A tryptophan on a loop is the landmark of this site, with lysines, an arginine and a phenylalanine along the same stretch and an aromatic patch on the strands nearby. Our target is a MORN repeat protein from a Rhodospirillaceae bacterium.

Here is its sequence: MRNKIFAAFIMLVALSNTVYSESLSGKQVVMRDGITYSKLTNEPYDGAVINFFPNGQLDYKGSFKNGRKEGIWVGYYLDGQLRFKGRYKNGKRHGRWETKTKFGQKKRWQSGLFKNDIRVSD

We start from this 89-residue minibinder: MEKTVKATVVDPDGEYTDPTATVKYDADDASVKITIDGKTYEKDNVDFKRDPFANDLEIEAKLDENTSVIVDVDLDGEYPPELFIHEKQ

Computed backbone of the complex, before any changes:
Amino acid sequence: MRNKIFAAFIMLVALSNTVYSESLSGKQVVMRDGITYSKLTNEPYDGAVINFFPNGQLDYKGSFKNGRKEGIWVGYYLDGQLRFKGRYKNGKRHGRWETKTKFGQKKRWQSGLFKNDIRVSD
Amino acid sequence: MEKTVKATVVDPDGEYTDPTATVKYDADDASVKITIDGKTYEKDNVDFKRDPFANDLEIEAKLDENTSVIVDVDLDGEYPPELFIHEKQ
């Protein structure tokens, strides 16, 4: 289906100015037993994911490595306010995380410094 | 299926308060019953959202004309639920 591939190419924004990669929408991946697979290949997904709300606002984006979340992930509410931002390492939260309600209130237990999904400090 | 949790209340300024809220909810019925400071609110057709990134359940209910709440329930059971109060300005 060319439209899916074309849309993925349009949405590619490389952090490196010399490298472009495909990204999939959230509808083009599926998680089974903690591993995210590409519906296009049926393999553990390596690459970016980007999803939009029906109104065109950014829902979330991030990356997978061997089907596990990796690198910076960010998500937003329908009105464009930040929902979450943080880093994953091998599918687990690692580093500084910020998570908020749609009213901008900090969700304490999903915010702060994480190591292997464990909240170690504010 | 109906569940009951006790949630730590977070006021509009982001400060934790002493009274916990009792939250009884049923995602299948889209209903919630919230007791805060001895006052009980029963709402149906409430918004339930499951967040696969944090594995939590968010329940949004408008309590009255000026007050809404979001209840955040950790589906792993690791952290206590929070009830966030938002007041219309």
């Amino acid at each position: 289906m060319r439209n899916k591939i074309f849309a993925a190419f349009i949405m590619l924004v490389a952090l490196s100015n010399t490298v472009y990669s495909e990204s999939l929408s959230g509808k083009q991946v599926v998680m089974r037993d903690g591993i995210t697979y590409s519906k296009l290949t049926n393999e553990p997904y390596d690459g970016a994911v980007i999803n939009f709300f029906p109104n065109g606002q950014l829902d979330y984006k991030g990356s997978f490595k061997n089907g596990r979340k990796e690198g910076i992930w960010v998500g937003y509410y329908l009105d464009g306010q930040l929902r979450f931002k943080g880093r994953y390492k091998n599918g687990k939260r690692h580093g500084r995380w910020e998570t908020k309600t749609k009213f901008g209130q900090k969700k304490r237990w999903q915010s702060g410094l994480f190591k292997n999904d464990i909240r170690v400090s504010d | 299926m109906e569940k009951t949790v006790k949630a730590t209340v977070v006021d509009p300024d982001g400060e934790y308060t002493d009274p916990t809220a009792t939250v009884k909810y049923d995602a299948d019925d889209a209903s919630v019953k919230i007791t805060i400071d001895g006052k009980t609110y029963e709402k149906d057709n409430v918004d339930f959202k499951r967040d696969p990134f944090a594995n939590d359940l968010e329940i949004e209910a408008k309590l009255d004309e000026n007050t809404s709440v979001i209840v955040d329930v950790d589906l792993d059971g690791e952290y206590p639920p929070e009830l966030f109060i938002h007041e219309k300005q």

Every structure here is predicted, and every verdict on binding is computed from those models, with nothing measured.

At the outset, the binder's strands lie against the target loop running from Thr101 past that tryptophan, Trp109. A binder loop also places Phe53 on the aromatic patch: the target's Tyr60, Trp73 and Phe84. Both chains have a Phe84, so watch whose it is. Swaps are always in the binder, and each round builds on the running best.

## Round 1: Positions 79, 82 and 84

We begin with Tyr79Phe/Glu82Lys/Phe84Tyr. Tyr79 and Glu82 rest on the target's Trp109, while the binder's Phe84 lies against target Thr101, Gln105, Lys106 and Lys107. Predicted binding after these swaps is far worse than that of the starting design, which we keep.

The binder shifts, Phe53 leaves the target's Phe84, and binder Lys49 ends up beside target Arg83, a like charge. Replacing an acid with lysine near such a basic loop may contribute, but we cannot separate the swaps.

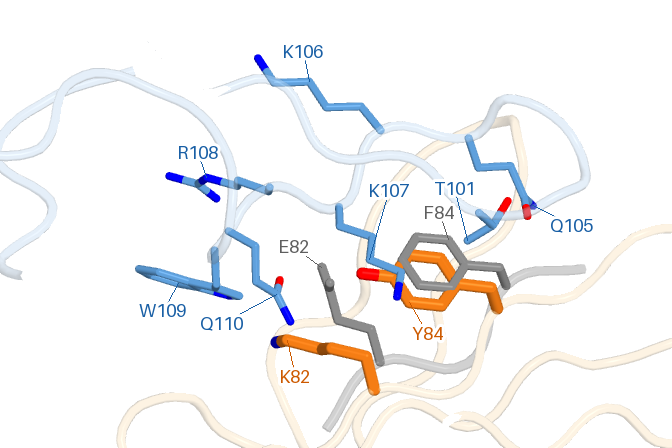
Phe84Tyr and Glu82Lys near target Gln105, Lys107 and Trp109, with old side chains gray, new ones orange and target residues blue. In every panel, a dashed line is a polar contact in that particular model; the description keeps to bonds found in a majority of the models.

## Round 2: Positions 30 and 74

Next comes Ala30Lys/Asp74Pro. Neither Ala30, on a strand, nor Asp74, in a loop, holds a lasting contact with the target. The modelled interaction is essentially undisturbed, and the starting design stays.

The new residues also stay clear, which probably explains the tie. Binder Asp56, Asp72 and Tyr79 gain hydrogen bonds to target Gln110, with no evident benefit.

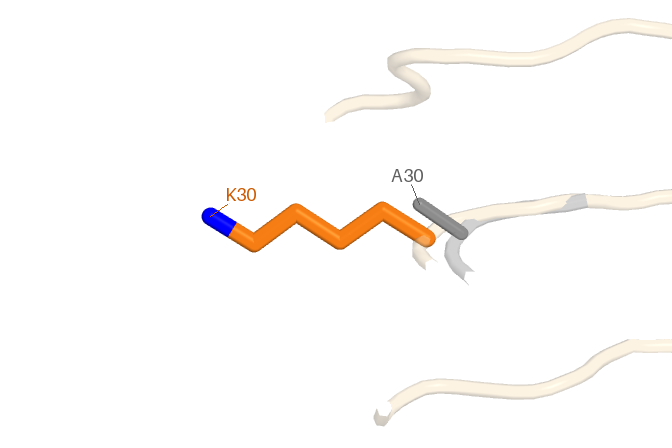
Ala30Lys, with no target residue near enough to draw.

## Round 3: Positions 15, 54 and 68

Now consider Glu15Lys/Ala54Thr/Ser68Thr. In the binder's loops, Glu15 has no regular partner and Ala54 grazes target Gln110; on strand 7, Ser68 meets target Phe103. The modelled interface comes out better than that of the running best, so all three swaps carry forward.

Thr54 now settles against Gln110, which also hydrogen-bonds to binder Asp56. Thr68 keeps Phe103, and Lys15 remains free. Threonine's modest extra bulk at 54 plausibly fills a gap, though that swap is not tested alone.

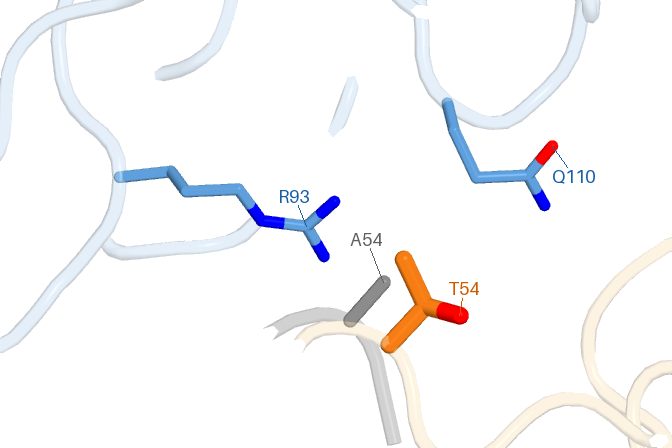
Ala54Thr with target Arg93 and Gln110.

## Round 4: Positions 82 and 86

Glu82Tyr/His86Leu changes strand 8, where Glu82 touches target Trp109 and His86 touches target Phe103. Assuming the binder acquires these swaps, we expect a far less stable complex, so neither is kept.

Tyr82 reaches target Lys107, Trp109 and Gln110, with new hydrogen bonds, and Leu86 adds target Gln105. Yet binder Thr54, Thr68 and Ile70 lose their respective holds on target Gln110, Phe103 and Thr101. The local gains seem to cost the fit elsewhere.

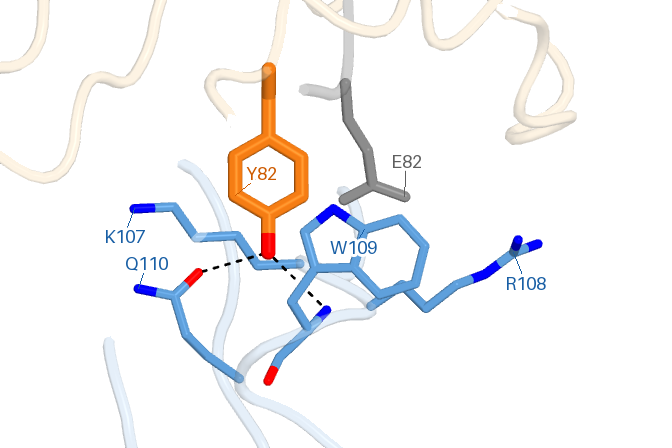
Glu82Tyr beside target Lys107, Arg108, Trp109 and Gln110.

## Round 5: Positions 53, 79 and 84

Phe53Asn/Tyr79Phe/Phe84Ser alters three binder rings. Phe53 sits on the aromatic patch, Tyr79 on target Trp109, and Phe84 on target Thr101, Gln105 and Lys107. Binding afterward is predicted to be far worse than that of the running best, which stands.

Phe79 keeps Trp109, but Asn53 only brushes target Lys69, and Ser84 scarcely reaches Thr101 and Gln105. Small polar side chains presumably cannot replace the surface those phenylalanines bury.

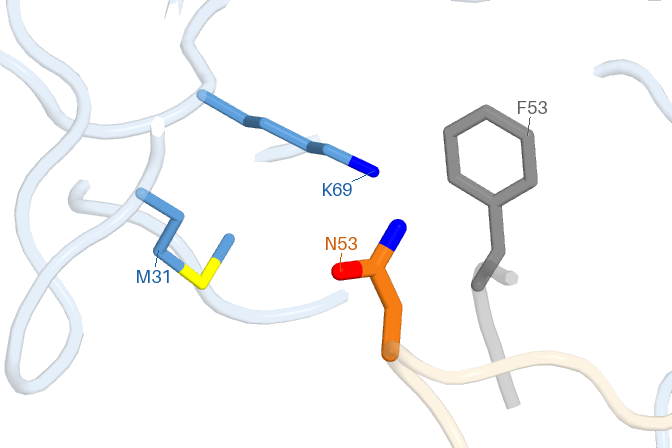
Phe53Asn near target Met31 and Lys69, with the old binder overlaid on the new pose.

## Round 6: Positions 72, 82 and 84

Take Asp72Ser/Glu82Phe/Phe84Asp. Asp72 forms a salt bridge with target Lys107, Glu82 leans on target Trp109, and the binder's Phe84 covers target Thr101, Gln105 and Lys107. With these swaps, the computed interaction is severely undermined, and we leave them behind.

The model finds no reliable placement for the binder, so we have no new contacts to read. Removing a salt-bridging acid while putting charge at a packing position is a plausible cause.

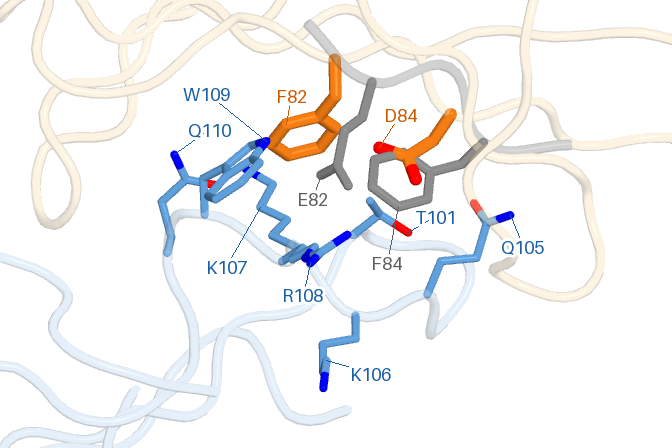
Phe84Asp and Glu82Phe with target Thr101, Gln105, Lys107 and Trp109.

## Round 7: Positions 54 and 86

In Thr54Gln/His86Ile, the outgoing threonine contacts target Gln110 and the histidine contacts target Phe103. The predicted interface is worse than that of the running best, which we retain.

Gln54 hydrogen-bonds to target Arg93 and touches Thr99 and Gln110, while Ile86 meets target Phe103 and Gln105. Binder Asp56 trades Gln110 for target Lys107. As in round 4, binder Thr68 and Ile70 lose packing, so a branched aliphatic residue at 86 may unsettle its neighbours.

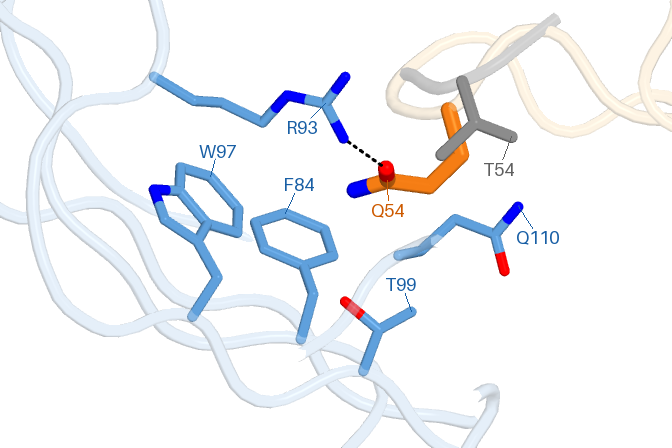
Thr54Gln among target Arg93, Trp97, Thr99 and Gln110.

## Round 8: Positions 53 and 86

Phe53Glu/His86Met replaces the ring on the aromatic patch and the histidine on target Phe103. If the binder takes these swaps, the complex is expected to be less stable, so the running best holds.

Glu53 gives up the patch for a salt bridge with target Lys69, and binder Thr54 and Asp56 let go of target Gln110. Met86 keeps Phe103. The new charge pair appears to be poor compensation for aromatic packing.

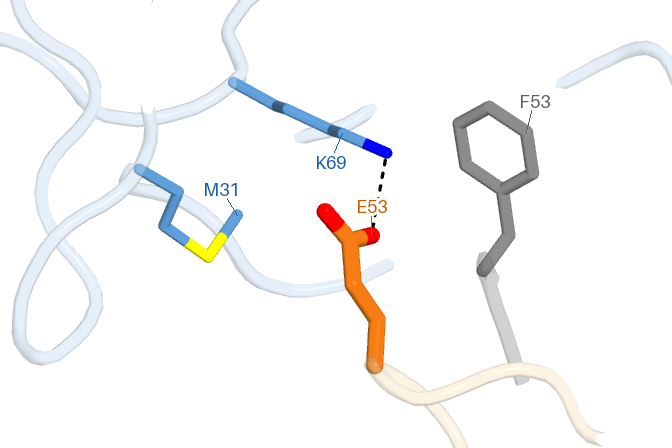
Phe53Glu near target Met31 and Lys69, with the old binder superimposed on the new pose.

## Round 9: Positions 58, 70 and 79

We turn to Glu58Asp/Ile70His/Tyr79Asp. Glu58 pairs with target Lys107, Ile70 nestles against target Thr101, Lys102 and Phe103, and Tyr79 lies on target Trp109. Computed binding is far worse than that of the running best, and the swaps are dropped.

No trustworthy pose emerges. A shorter acid, a more polar residue at 70 and a missing ring could each hurt, but we have no contacts to decide among them.

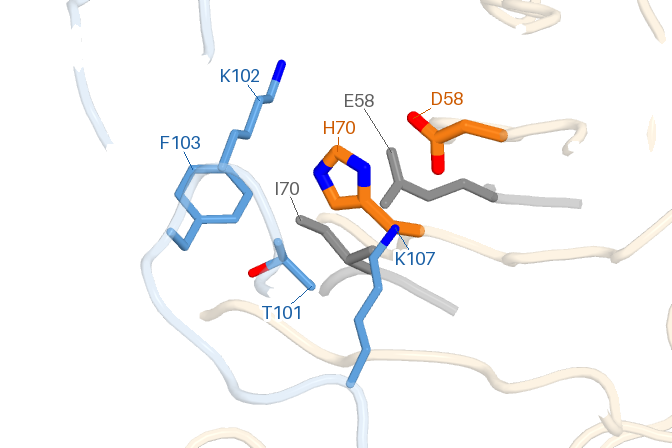
Ile70His and Glu58Asp with target Thr101, Lys102, Phe103 and Lys107.

## Round 10: Positions 54 and 80

Thr54Tyr/Pro80Tyr edits the binder's loops, where Thr54 meets target Gln110 and Pro80 meets target Trp109. Owing to this pair, the predicted interaction is undermined, and we keep the running best.

Tyr54 spreads across target Arg93, Thr99 and Gln110, hydrogen-bonding to Thr99, while Tyr80 hardly reaches Trp109. Losing proline's compact fit may outweigh those gains, or tyrosine may simply be too large at 54.

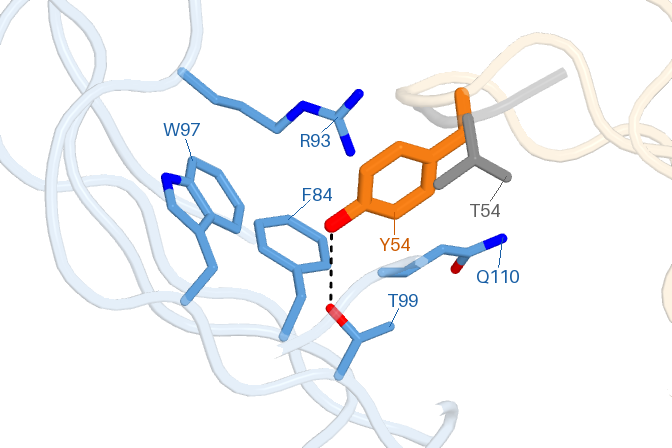
Thr54Tyr among target Arg93, Trp97, Thr99 and Gln110.

## Round 11: Positions 16, 68 and 84

Here is Tyr16Phe/Thr68Gln/Phe84Lys. Tyr16 lies against target Arg108, Thr68 against target Phe103, and the binder's Phe84 against target Thr101, Gln105 and Lys107. The modelled interface is far worse than that of the running best, so nothing carries forward.

The binder cannot be placed with confidence. We might suspect repulsion between the new lysine and the target's Lys107, though the other swaps could share the blame.

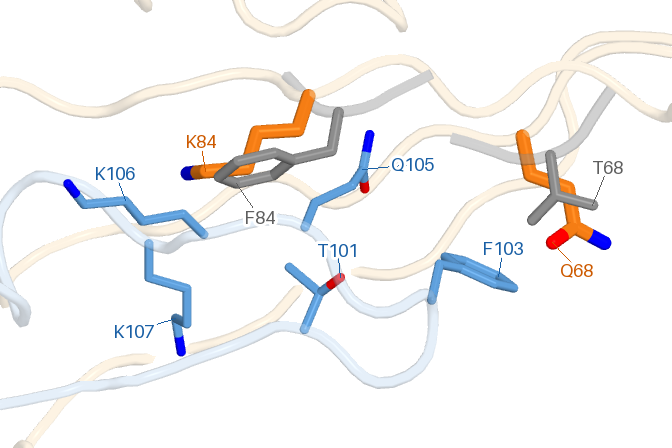
Phe84Lys and Thr68Gln with target Thr101, Phe103, Gln105 and Lys107.

## Round 12: Positions 56, 60 and 84

Next is Asp56Tyr/Glu60Lys/Phe84Met. Asp56 hydrogen-bonds to target Gln110, Glu60 forms a salt bridge with target Lys102, and the binder's Phe84 rests on target Thr101, Gln105 and Lys107. Given these swaps, the complex is predicted to be less stable, and we set them aside.

Tyr56 touches Gln110 without the hydrogen bond, Met84 loses Gln105, and Lys60 faces Lys102. Turning that attraction into repulsion is probably part of the cost.

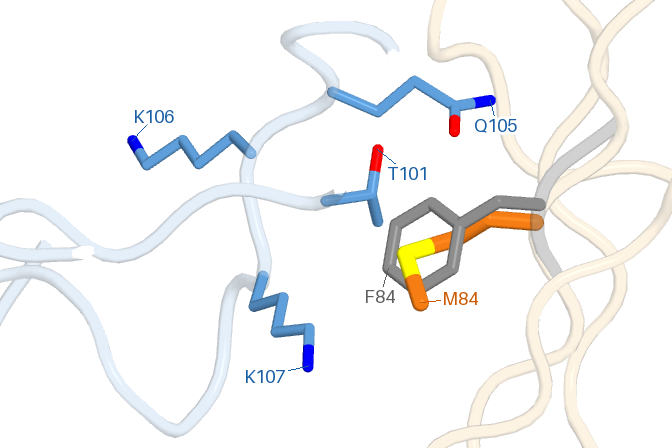
Phe84Met beside target Thr101, Gln105, Lys106 and Lys107.

## Round 13: Positions 12 and 74

Pro12Asp/Asp74Pro returns us to the binder's loops. Pro12 skims target Gln105, and Asp74 has no consistent partner. With this pair, the computed interaction is reinforced, and both swaps join the running best.

Asp12 still only skims Gln105 and Pro74 stays clear, but binder Asp11 gains a backbone hydrogen bond to Gln105. Removing the neighbouring proline may let that loop adjust. Asp74Pro was part of the tie in round 2, which points toward position 12 without isolating it.

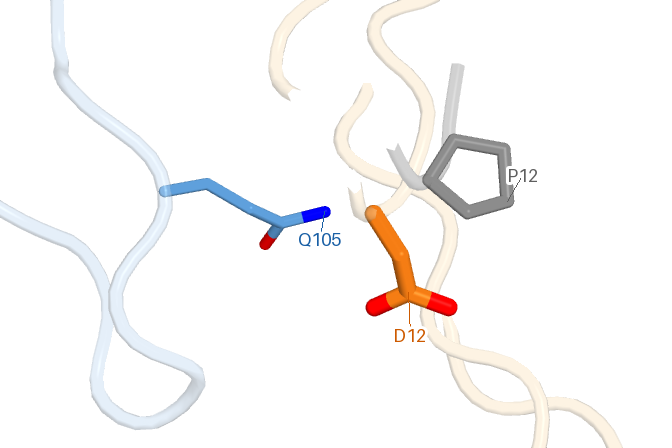
Pro12Asp next to target Gln105.

## Round 14: Positions 12, 53 and 86

Consider Asp12Lys/Phe53Leu/His86Leu. Asp12 grazes target Gln105, Phe53 occupies the aromatic patch, and His86 meets target Phe103. Predicted binding after the swaps is far worse than that of the running best, which stays.

Lys12 and Leu86 keep the same partners. Leu53 holds the target's Phe84 but exchanges Tyr60 and Trp73 for Tyr88 and Trp97, and binder Thr68 and Asp72 lose packing. Together with rounds 5 and 8, this suggests that the patch prefers a flat ring.

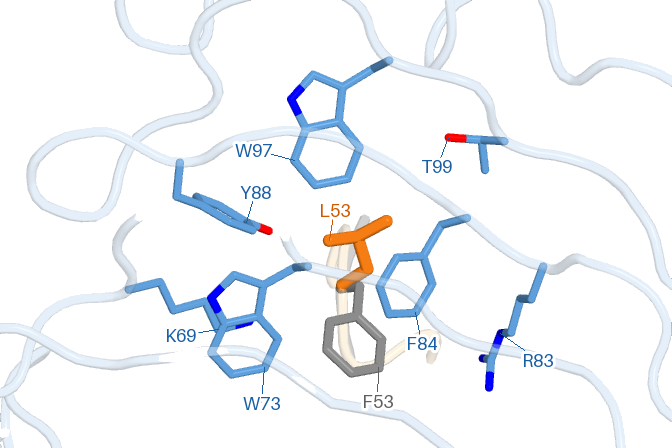
Phe53Leu among the target's Trp73, Phe84, Tyr88 and Trp97.

## Round 15: Positions 11, 82 and 84

Now comes Asp11Glu/Glu82Lys/Phe84Met. Asp11 has its backbone bond to target Gln105. Glu82 touches target Trp109 and hydrogen-bonds to the backbone of Arg108, while the binder's Phe84 covers target Thr101, Gln105 and Lys107. The computed interface is worse than that of the running best, so we discard the swaps.

Those hydrogen bonds disappear. Lys82 keeps Trp109 and Met84 adds it, but binder Pro80 slips off it. As in round 1, lysine at 82 may suit this basic loop poorly.

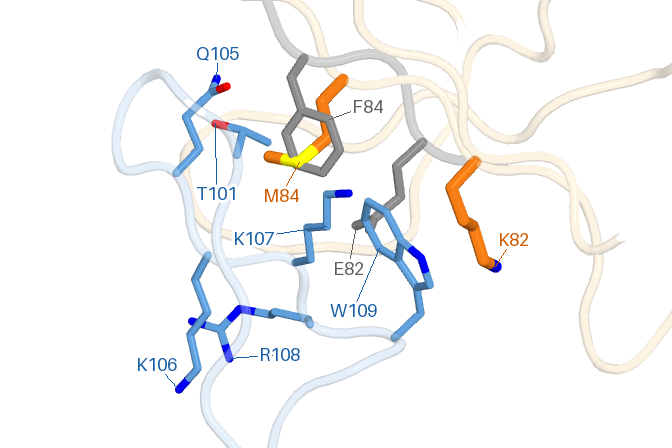
Phe84Met and Glu82Lys with target Gln105, Lys107, Arg108 and Trp109.

## Round 16: Positions 12 and 84

In Asp12Glu/Phe84Tyr, the outgoing aspartate brushes target Gln105, and the phenylalanine lies on target Thr101, Gln105 and Lys107. Assuming the binder acquires both swaps, the modelled complex is less stable, so neither is kept.

The new residues have the same partners. Elsewhere, binder Glu82 gains a hydrogen bond to target Trp109, and binder Asp72 loses packing against Lys107. These contacts do not clearly explain the decline.

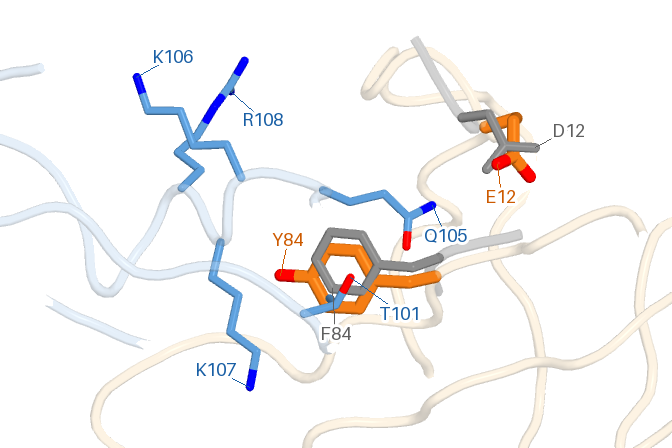
Phe84Tyr and Asp12Glu with target Thr101, Gln105 and Lys107.

## What the predictions favor

The overall best comes from round 13 and carries Pro12Asp/Glu15Lys/Ala54Thr/Ser68Thr/Asp74Pro. Its predicted binding is far better than the starting design's, and its interface is modelled with confidence.

Here is its sequence: MEKTVKATVVDDDGKYTDPTATVKYDADDASVKITIDGKTYEKDNVDFKRDPFTNDLEIEAKLDENTTVIVDVPLDGEYPPELFIHEKQ

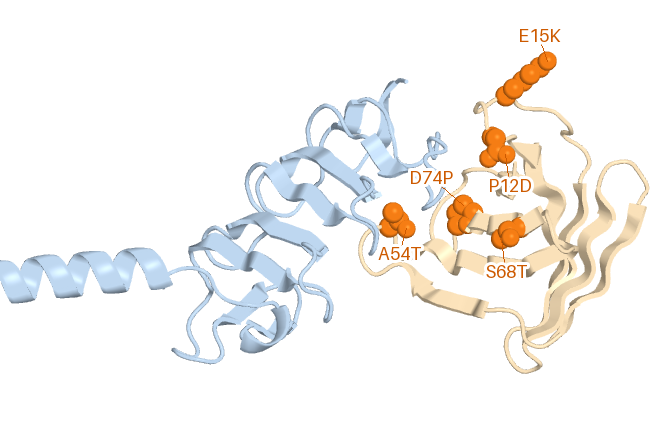
The whole final complex, with the target pale blue, the binder pale orange and side chains that differ from the start as orange spheres.

So what does this target want? Every swap came with others, so we are reading patterns. The predictions favor phenylalanine at binder position 53, on the aromatic patch, and at 84, against target Thr101, Gln105 and Lys107. They favor binder Thr68, Ile70 and His86 around target Phe103, and binder Tyr79, Pro80 and Glu82 around target Trp109.

They also favor acids facing the target's bases: binder Asp51, Glu60 and Asp72 pair with Arg83, Lys102 and Lys107, respectively. A compact Thr54 and a hydrogen-bonding Asp56 suit target Gln110, while binder Asp11 and Ile85 make backbone hydrogen bonds to target Gln105.

The models argue against lysine at binder positions 60, 82 or 84, and against trading established packing for the extra reach of a larger side chain. Every design that replaces the binder's Phe53, Glu82, Phe84 or His86 is predicted to bind worse. The gains come from keeping those residues and making small changes around them.